# Fitting a nanobody to a DsbA-like protein from Nevskiaceae

A histidine, flanked on its helix by alanines and a phenylalanine, is the landmark of this binding site. The target is a DSBA-like thioredoxin domain-containing protein from Nevskiaceae, and the site is mostly helical, with nonpolar patches among charged residues.

Target sequence: MTEYLRRAAAPRTVVALSRWRAPQQTLGRLRRLLGLRPRIELFFAYDDPYSALALPGLIVIAESHGAVLALRPLLERGIDGDPAAAQRRHHAVVDSQRLAQRDGRALSRGAPLTPEAVAFLAEWTAAAQDRPGIAAFAAAALHRLWFQSDGSVNRDDYAALYRRHLGEAPANVPAAPTVARNRARLLKLGHWESPAAYVGGEWFFAHERLPQIDACLRALES

Starting nanobody: EVQLVESGGGVVQPGGSLRLSCAASGSESDIWVMAWYRQAPGKQRELVALIFVSGPGWSADSVKGRFTISRVNAKDTVYLQMNSLRPEDTALYYCYMLDDSKDGFDFYWGQGTLVTVSS

Every structure and every gain or loss in binding described here was computed, and none was checked by experiment. Residues are numbered sequentially along each chain, without an antibody scheme, making the histidine target H143.

## 1. W32Q + G104I

Binder W32, in CDR1, lay against target P56, R105, H143 and F147, while binder G104, in CDR3, grazed target A140 and H165. The pair was expected to make little difference, and the starting design stayed the running best. Q32 only brushed target R105 and H143, whereas I104 rested on target R164. A loss at one position may have offset a gain at the other.

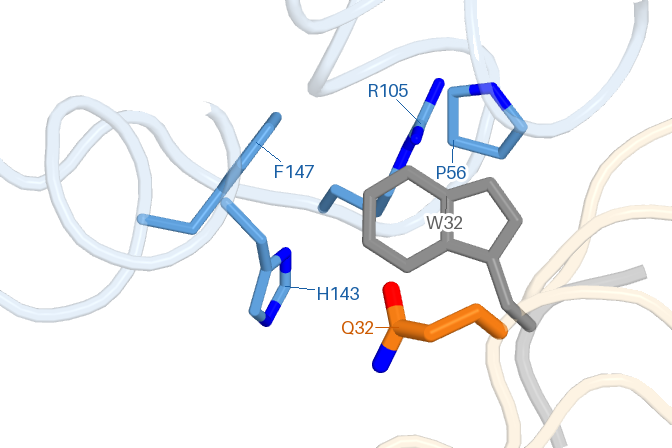
W32Q is shown near target P56, R105, H143 and F147, with the old side chain gray, the new one orange and target residues blue. Each close-up shows one of several predicted models, with close polar atoms joined by dashes; the text counts only contacts that most of the models share.

## 2. P56V

The binder's own P56, in CDR2, had only a glancing contact with target R102. Valine was expected to hurt greatly and was dropped. The mutant could not be placed reliably on the target. Proline restricts the backbone, so its role may have been to shape the loop.

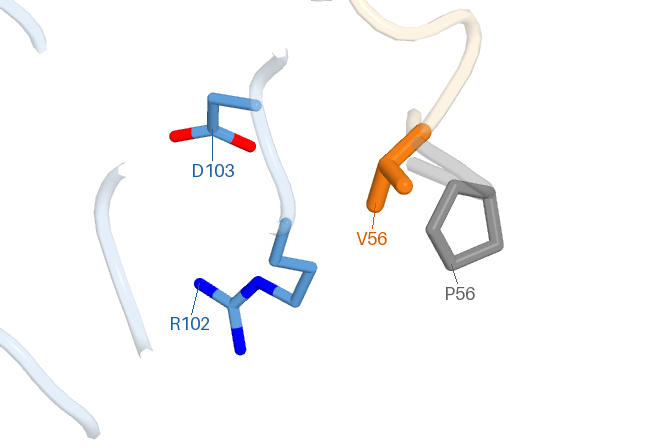
Binder P56V is shown near target R102 and D103.

## 3. D100Y

In CDR3, binder D100 formed a salt bridge with target R105 and both touched and hydrogen-bonded to target H143. Tyrosine was expected to help greatly, and this mutant became the running best.

Y100 lay across target A139, A140 and H143. Binder D30 took over the polar links to R105 and H143, and binder V33 reached target P56, although binder E46 lost its salt bridge to target R218. The alanine-rich patch probably suited an uncharged side chain better than a carboxylate, which is costly to remove from water.

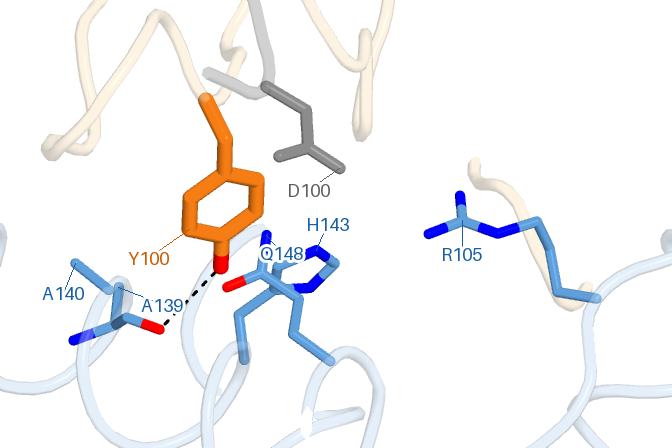
D100Y is shown with target R105, A139, A140, H143 and Q148.

## 4. L50H

Binder L50, in CDR2, sat against target V60. Histidine was expected to hurt badly, so leucine stayed. No dependable binding arrangement emerged. A polar, rigid ring was plausibly a poor replacement for an aliphatic chain fitted against valine.

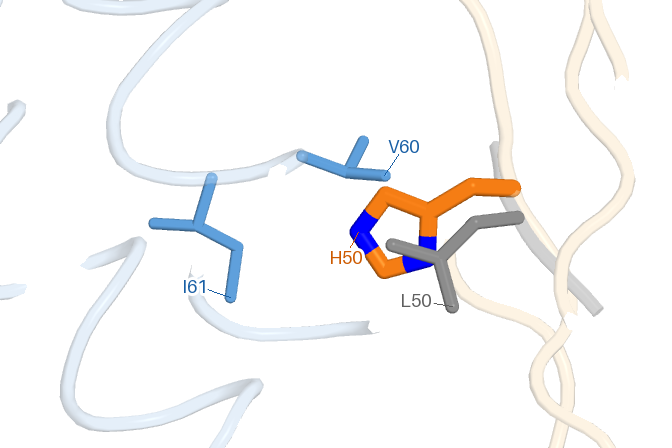
L50H is shown beside target V60 and I61.

## 5. Y100T

Threonine replaced binder Y100, which covered target A139, A140 and H143. Predicted binding hardly moved, and tyrosine was retained. T100 kept only the contact with H143. This suggests that the earlier gain owed more to replacing aspartate with a neutral residue than to adding a ring.

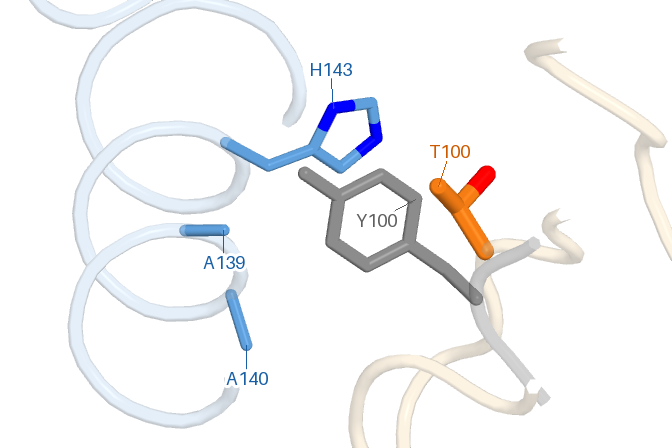
Y100T is shown with target A139, A140 and H143.

## 6. Y100G + F105Y

Binder Y100 lay on the patch around target H143. Nearby in CDR3, F105 touched target I59, A136, A139 and A140, and its backbone hydrogen-bonded to target H165. Together the substitutions were expected to hurt, and neither was kept.

G100 scarcely reached H143, while Y105 lost A140 and the bond to H165. Stripping away the side chain at 100 may have cost packing and loosened the loop, but the added hydroxyl at 105 could share the blame.

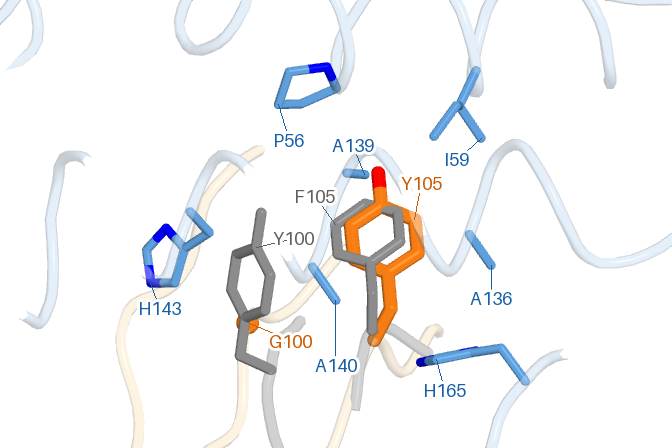
Y100G + F105Y is shown with target residues including I59, A139, A140, H143 and H165.

## 7. S54V

Binder S54, in CDR2, made a backbone hydrogen bond to target D103. The substitution was expected to help, and it joined D100Y in the running best. V54 nestled against target L53 and A100, and the binder's framework R71 gained a salt bridge to target D103. Valine's methyl groups probably used a nonpolar patch that serine had left uncovered.

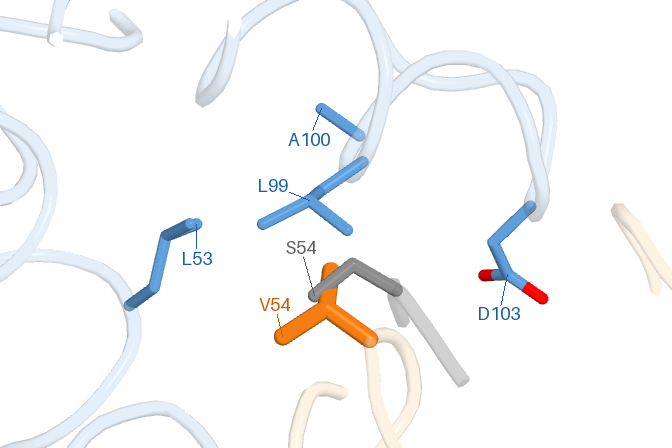
S54V is shown with target L53, L99, A100 and D103.

## 8. F52T + G104A

Binder F52, in CDR2, pressed on target G57 and L210, while binder G104 skimmed target A140, L161, R164 and H165. This combination was expected to help, and both substitutions were carried forward.

T52 kept only faint contact with G57 and L210, while A104 settled on R164. Nearby backbone hydrogen bonds rearranged, and binder D106 lost its salt bridge to that arginine. Alanine may have added packing and steadied CDR3, but neither substitution was tested alone.

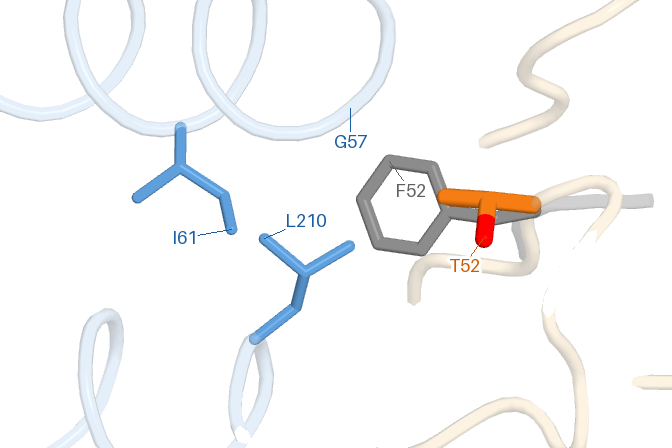
F52T is shown with target G57, I61 and L210.

## 9. F105D

Binder F105 now rested on target P56, A139, A140 and H143. Aspartate was expected neither to help nor to hurt, and was not adopted. D105 had no lasting contact, and the nanobody shifted, bringing its I31 onto target A140 and H143 while its D30 lost its polar links. Isoleucine may have compensated for the missing ring.

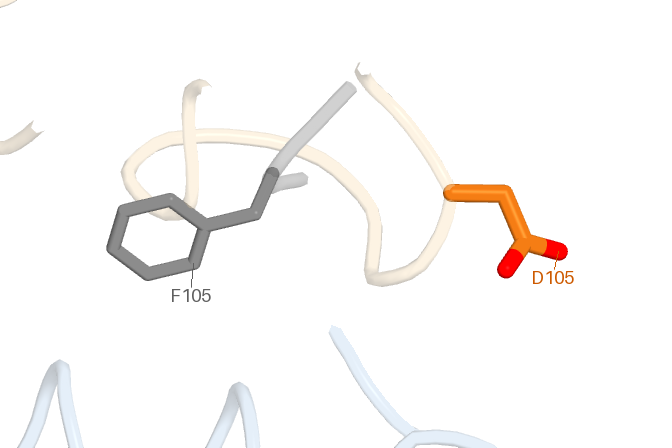
F105D is shown with the old binder laid onto the new pose and no target residue close enough to draw.

## 10. L50W + A104L

Binder L50 contacted target V60, and binder A104 contacted target R164. Enlarging both was expected to hurt severely, so the running best stood. W50 left V60 for target I61, L210 and P211, binder W58 lost its contact with I61, and L104 moved to target H165. Tryptophan may have crowded its neighbours, although leucine's share cannot be separated.

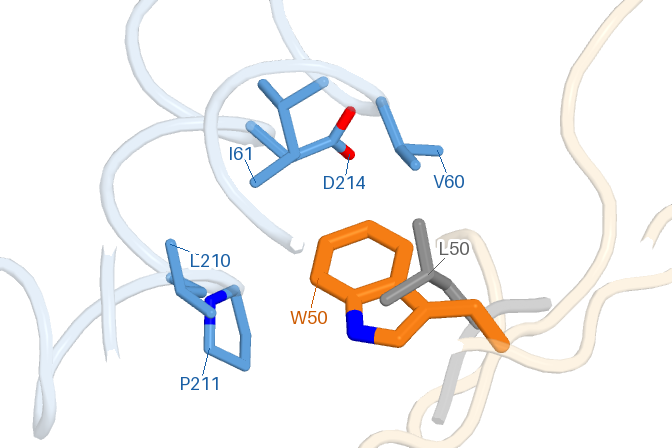
L50W is shown with target V60, I61, L210, P211 and D214.

## 11. V33M

In CDR1, binder V33 spanned target P56 and V60. Methionine was expected to hurt greatly and was discarded. M33 held only V60, and binder L50 lost its own contact with that valine. Despite new contacts elsewhere, the longer chain probably disrupted a closely fitted cluster.

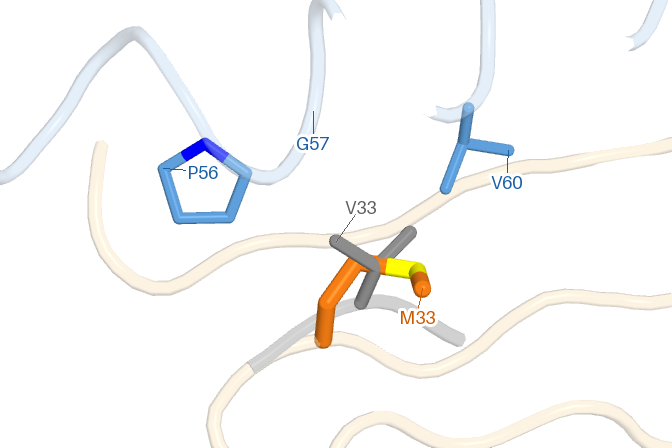
V33M is shown with target P56, G57 and V60.

## 12. T52S + F105R

Binder T52 lightly touched target G57 and L210, while binder F105 covered target P56, A139, A140 and H143. The expected effect was negligible, and neither substitution was kept. S52 grazed target P56, and the new arginine found no steady partner. The nanobody again shifted its I31 onto A140 and H143, suggesting that charge at binder position 105 was accommodated by repositioning.

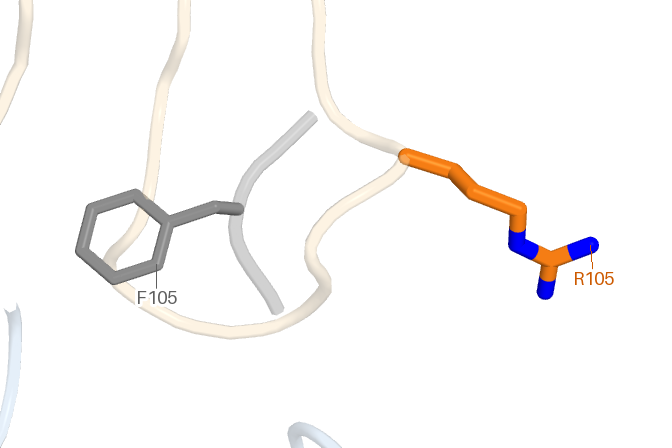
F105R is shown with the old binder superimposed on the new pose and no target residue within drawing range.

## 13. Y100F

At this stage binder Y100 touched target A140, H143 and Q148. Removing its hydroxyl left predicted binding about level, and tyrosine stayed. F100 lay against target P56, A139, A140 and H143. The hydroxyl therefore seemed dispensable, consistent with several neutral side chains suiting this position.

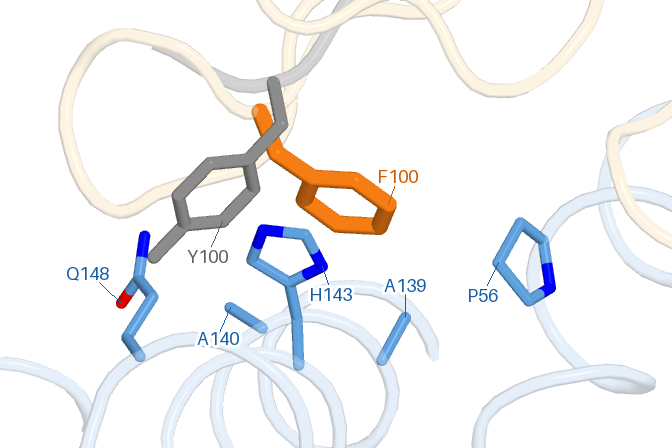
Y100F is shown with target P56, A139, A140, H143 and Q148.

## 14. Y96F

Binder Y96, at the base of CDR3, leaned on target V60. No appreciable change was expected from phenylalanine, and the running best was unchanged. F96 preserved the contact, so the ring probably did the useful work.

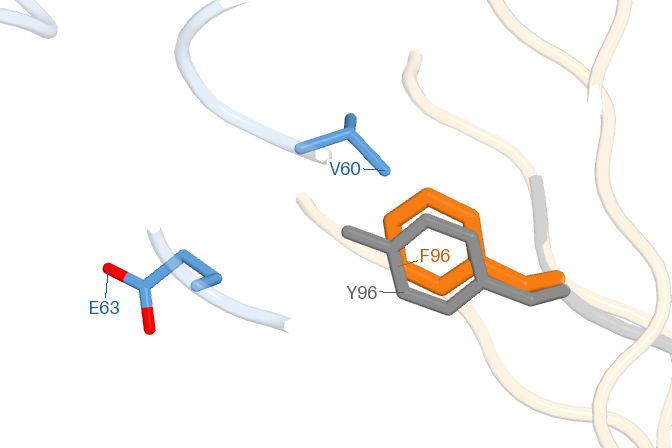
Y96F is shown beside target V60 and E63.

## 15. D103S

The binder's D103, in CDR3, formed a salt bridge with target R144, touched target L161 and hydrogen-bonded through its backbone to target H165. Serine was expected to be roughly neutral and was not retained. S103 merely brushed H165, and the nanobody shifted its I31 onto target A140 and H143. That rearrangement may have masked the loss of the salt bridge.

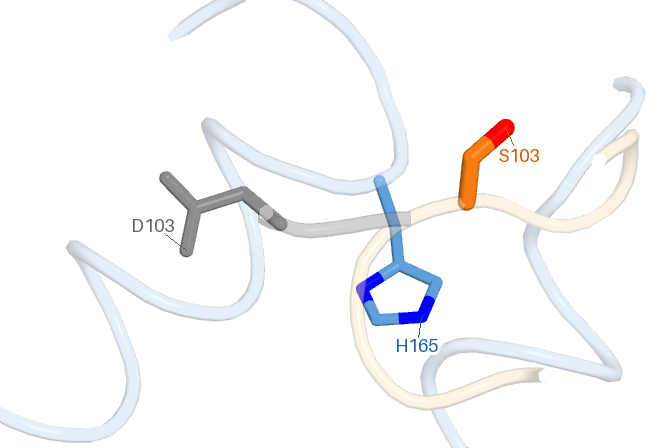
Binder D103S is shown near target H165, with the old binder laid onto the new pose.

## 16. W32L + W58F

Binder W32 contacted target P56, R105, H143 and F147. Binder W58, in CDR2, covered target I61, L210, P211 and D214, hydrogen-bonding to the last. Shrinking both was expected to leave binding much the same, and the tryptophans stayed.

L32 kept P56 and H143, while F58 kept the packing without the hydrogen bond. Polar links gained elsewhere, including a salt bridge from binder E46 to target R218, may have balanced the losses.

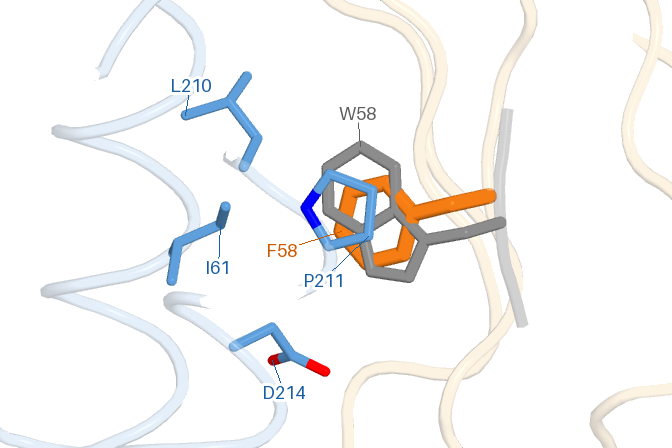
W58F, from the double mutant, is shown with target I61, L210, P211 and D214.

## 17. W58F

Here binder W58 alone was replaced, removing the ring nitrogen able to hydrogen-bond to target D214. The mutant was expected neither to help nor to hurt, and was set aside. F58 still covered target I61, L210, P211 and D214, so aromatic packing apparently mattered more than the bond.

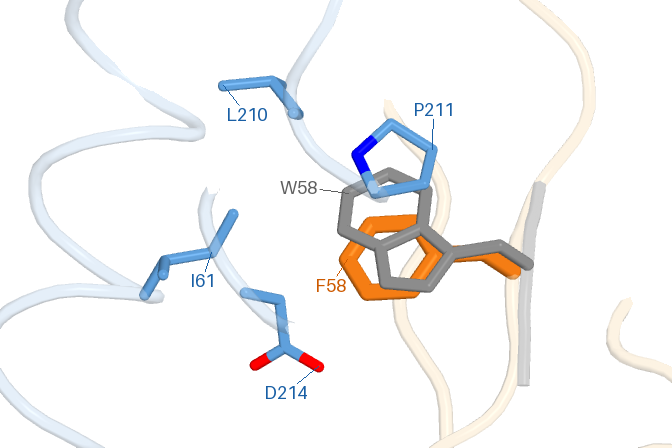
W58F alone is shown with target I61, L210, P211 and D214.

## What this target wants from a binder

The best design overall was mutant 8, carrying F52T + S54V + D100Y + G104A, and it was predicted to bind far better than the start.

Final sequence: EVQLVESGGGVVQPGGSLRLSCAASGSESDIWVMAWYRQAPGKQRELVALITVVGPGWSADSVKGRFTISRVNAKDTVYLQMNSLRPEDTALYYCYMLDYSKDAFDFYWGQGTLVTVSS

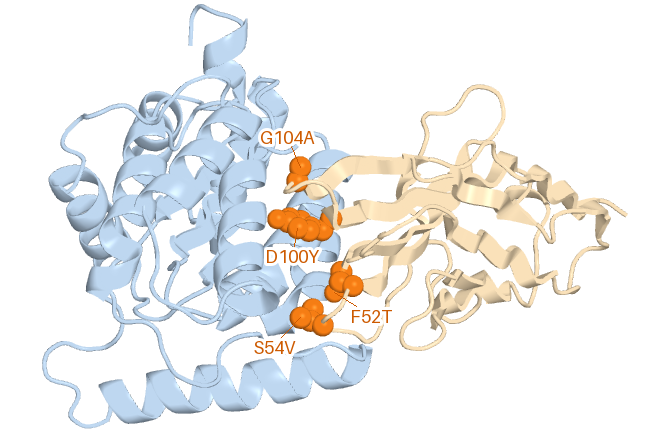
The final complex is shown with the target pale blue, the binder pale orange and side chains that differ from the start as orange spheres.

The predictions favor an uncharged side chain at binder position 100 against target H143, with tyrosine, phenylalanine and threonine serving similarly. They also favor valine at 54 against target L53 and, as a pair, threonine at 52 with alanine at 104. Around target P56 and V60, they favor keeping the binder's aliphatic V33 and L50.

Aromatic rings at binder positions 58 and 96 supplied modelled packing without needing their polar groups. Binder W32 and F105 also covered target H143 but appeared more replaceable. Salt bridges completed the modelled interface, joining binder D30, R71 and D103 to target R105, D103 and R144, respectively.

In the binder, the predictions argue against aspartate at 100, histidine at 50, methionine at 33 and valine in place of P56, as well as the pairs L50W + A104L and Y100G + F105Y. Charge at 105 or serine at 103 brought no expected gain and moved the nanobody, so similar predicted binding can conceal a different interface.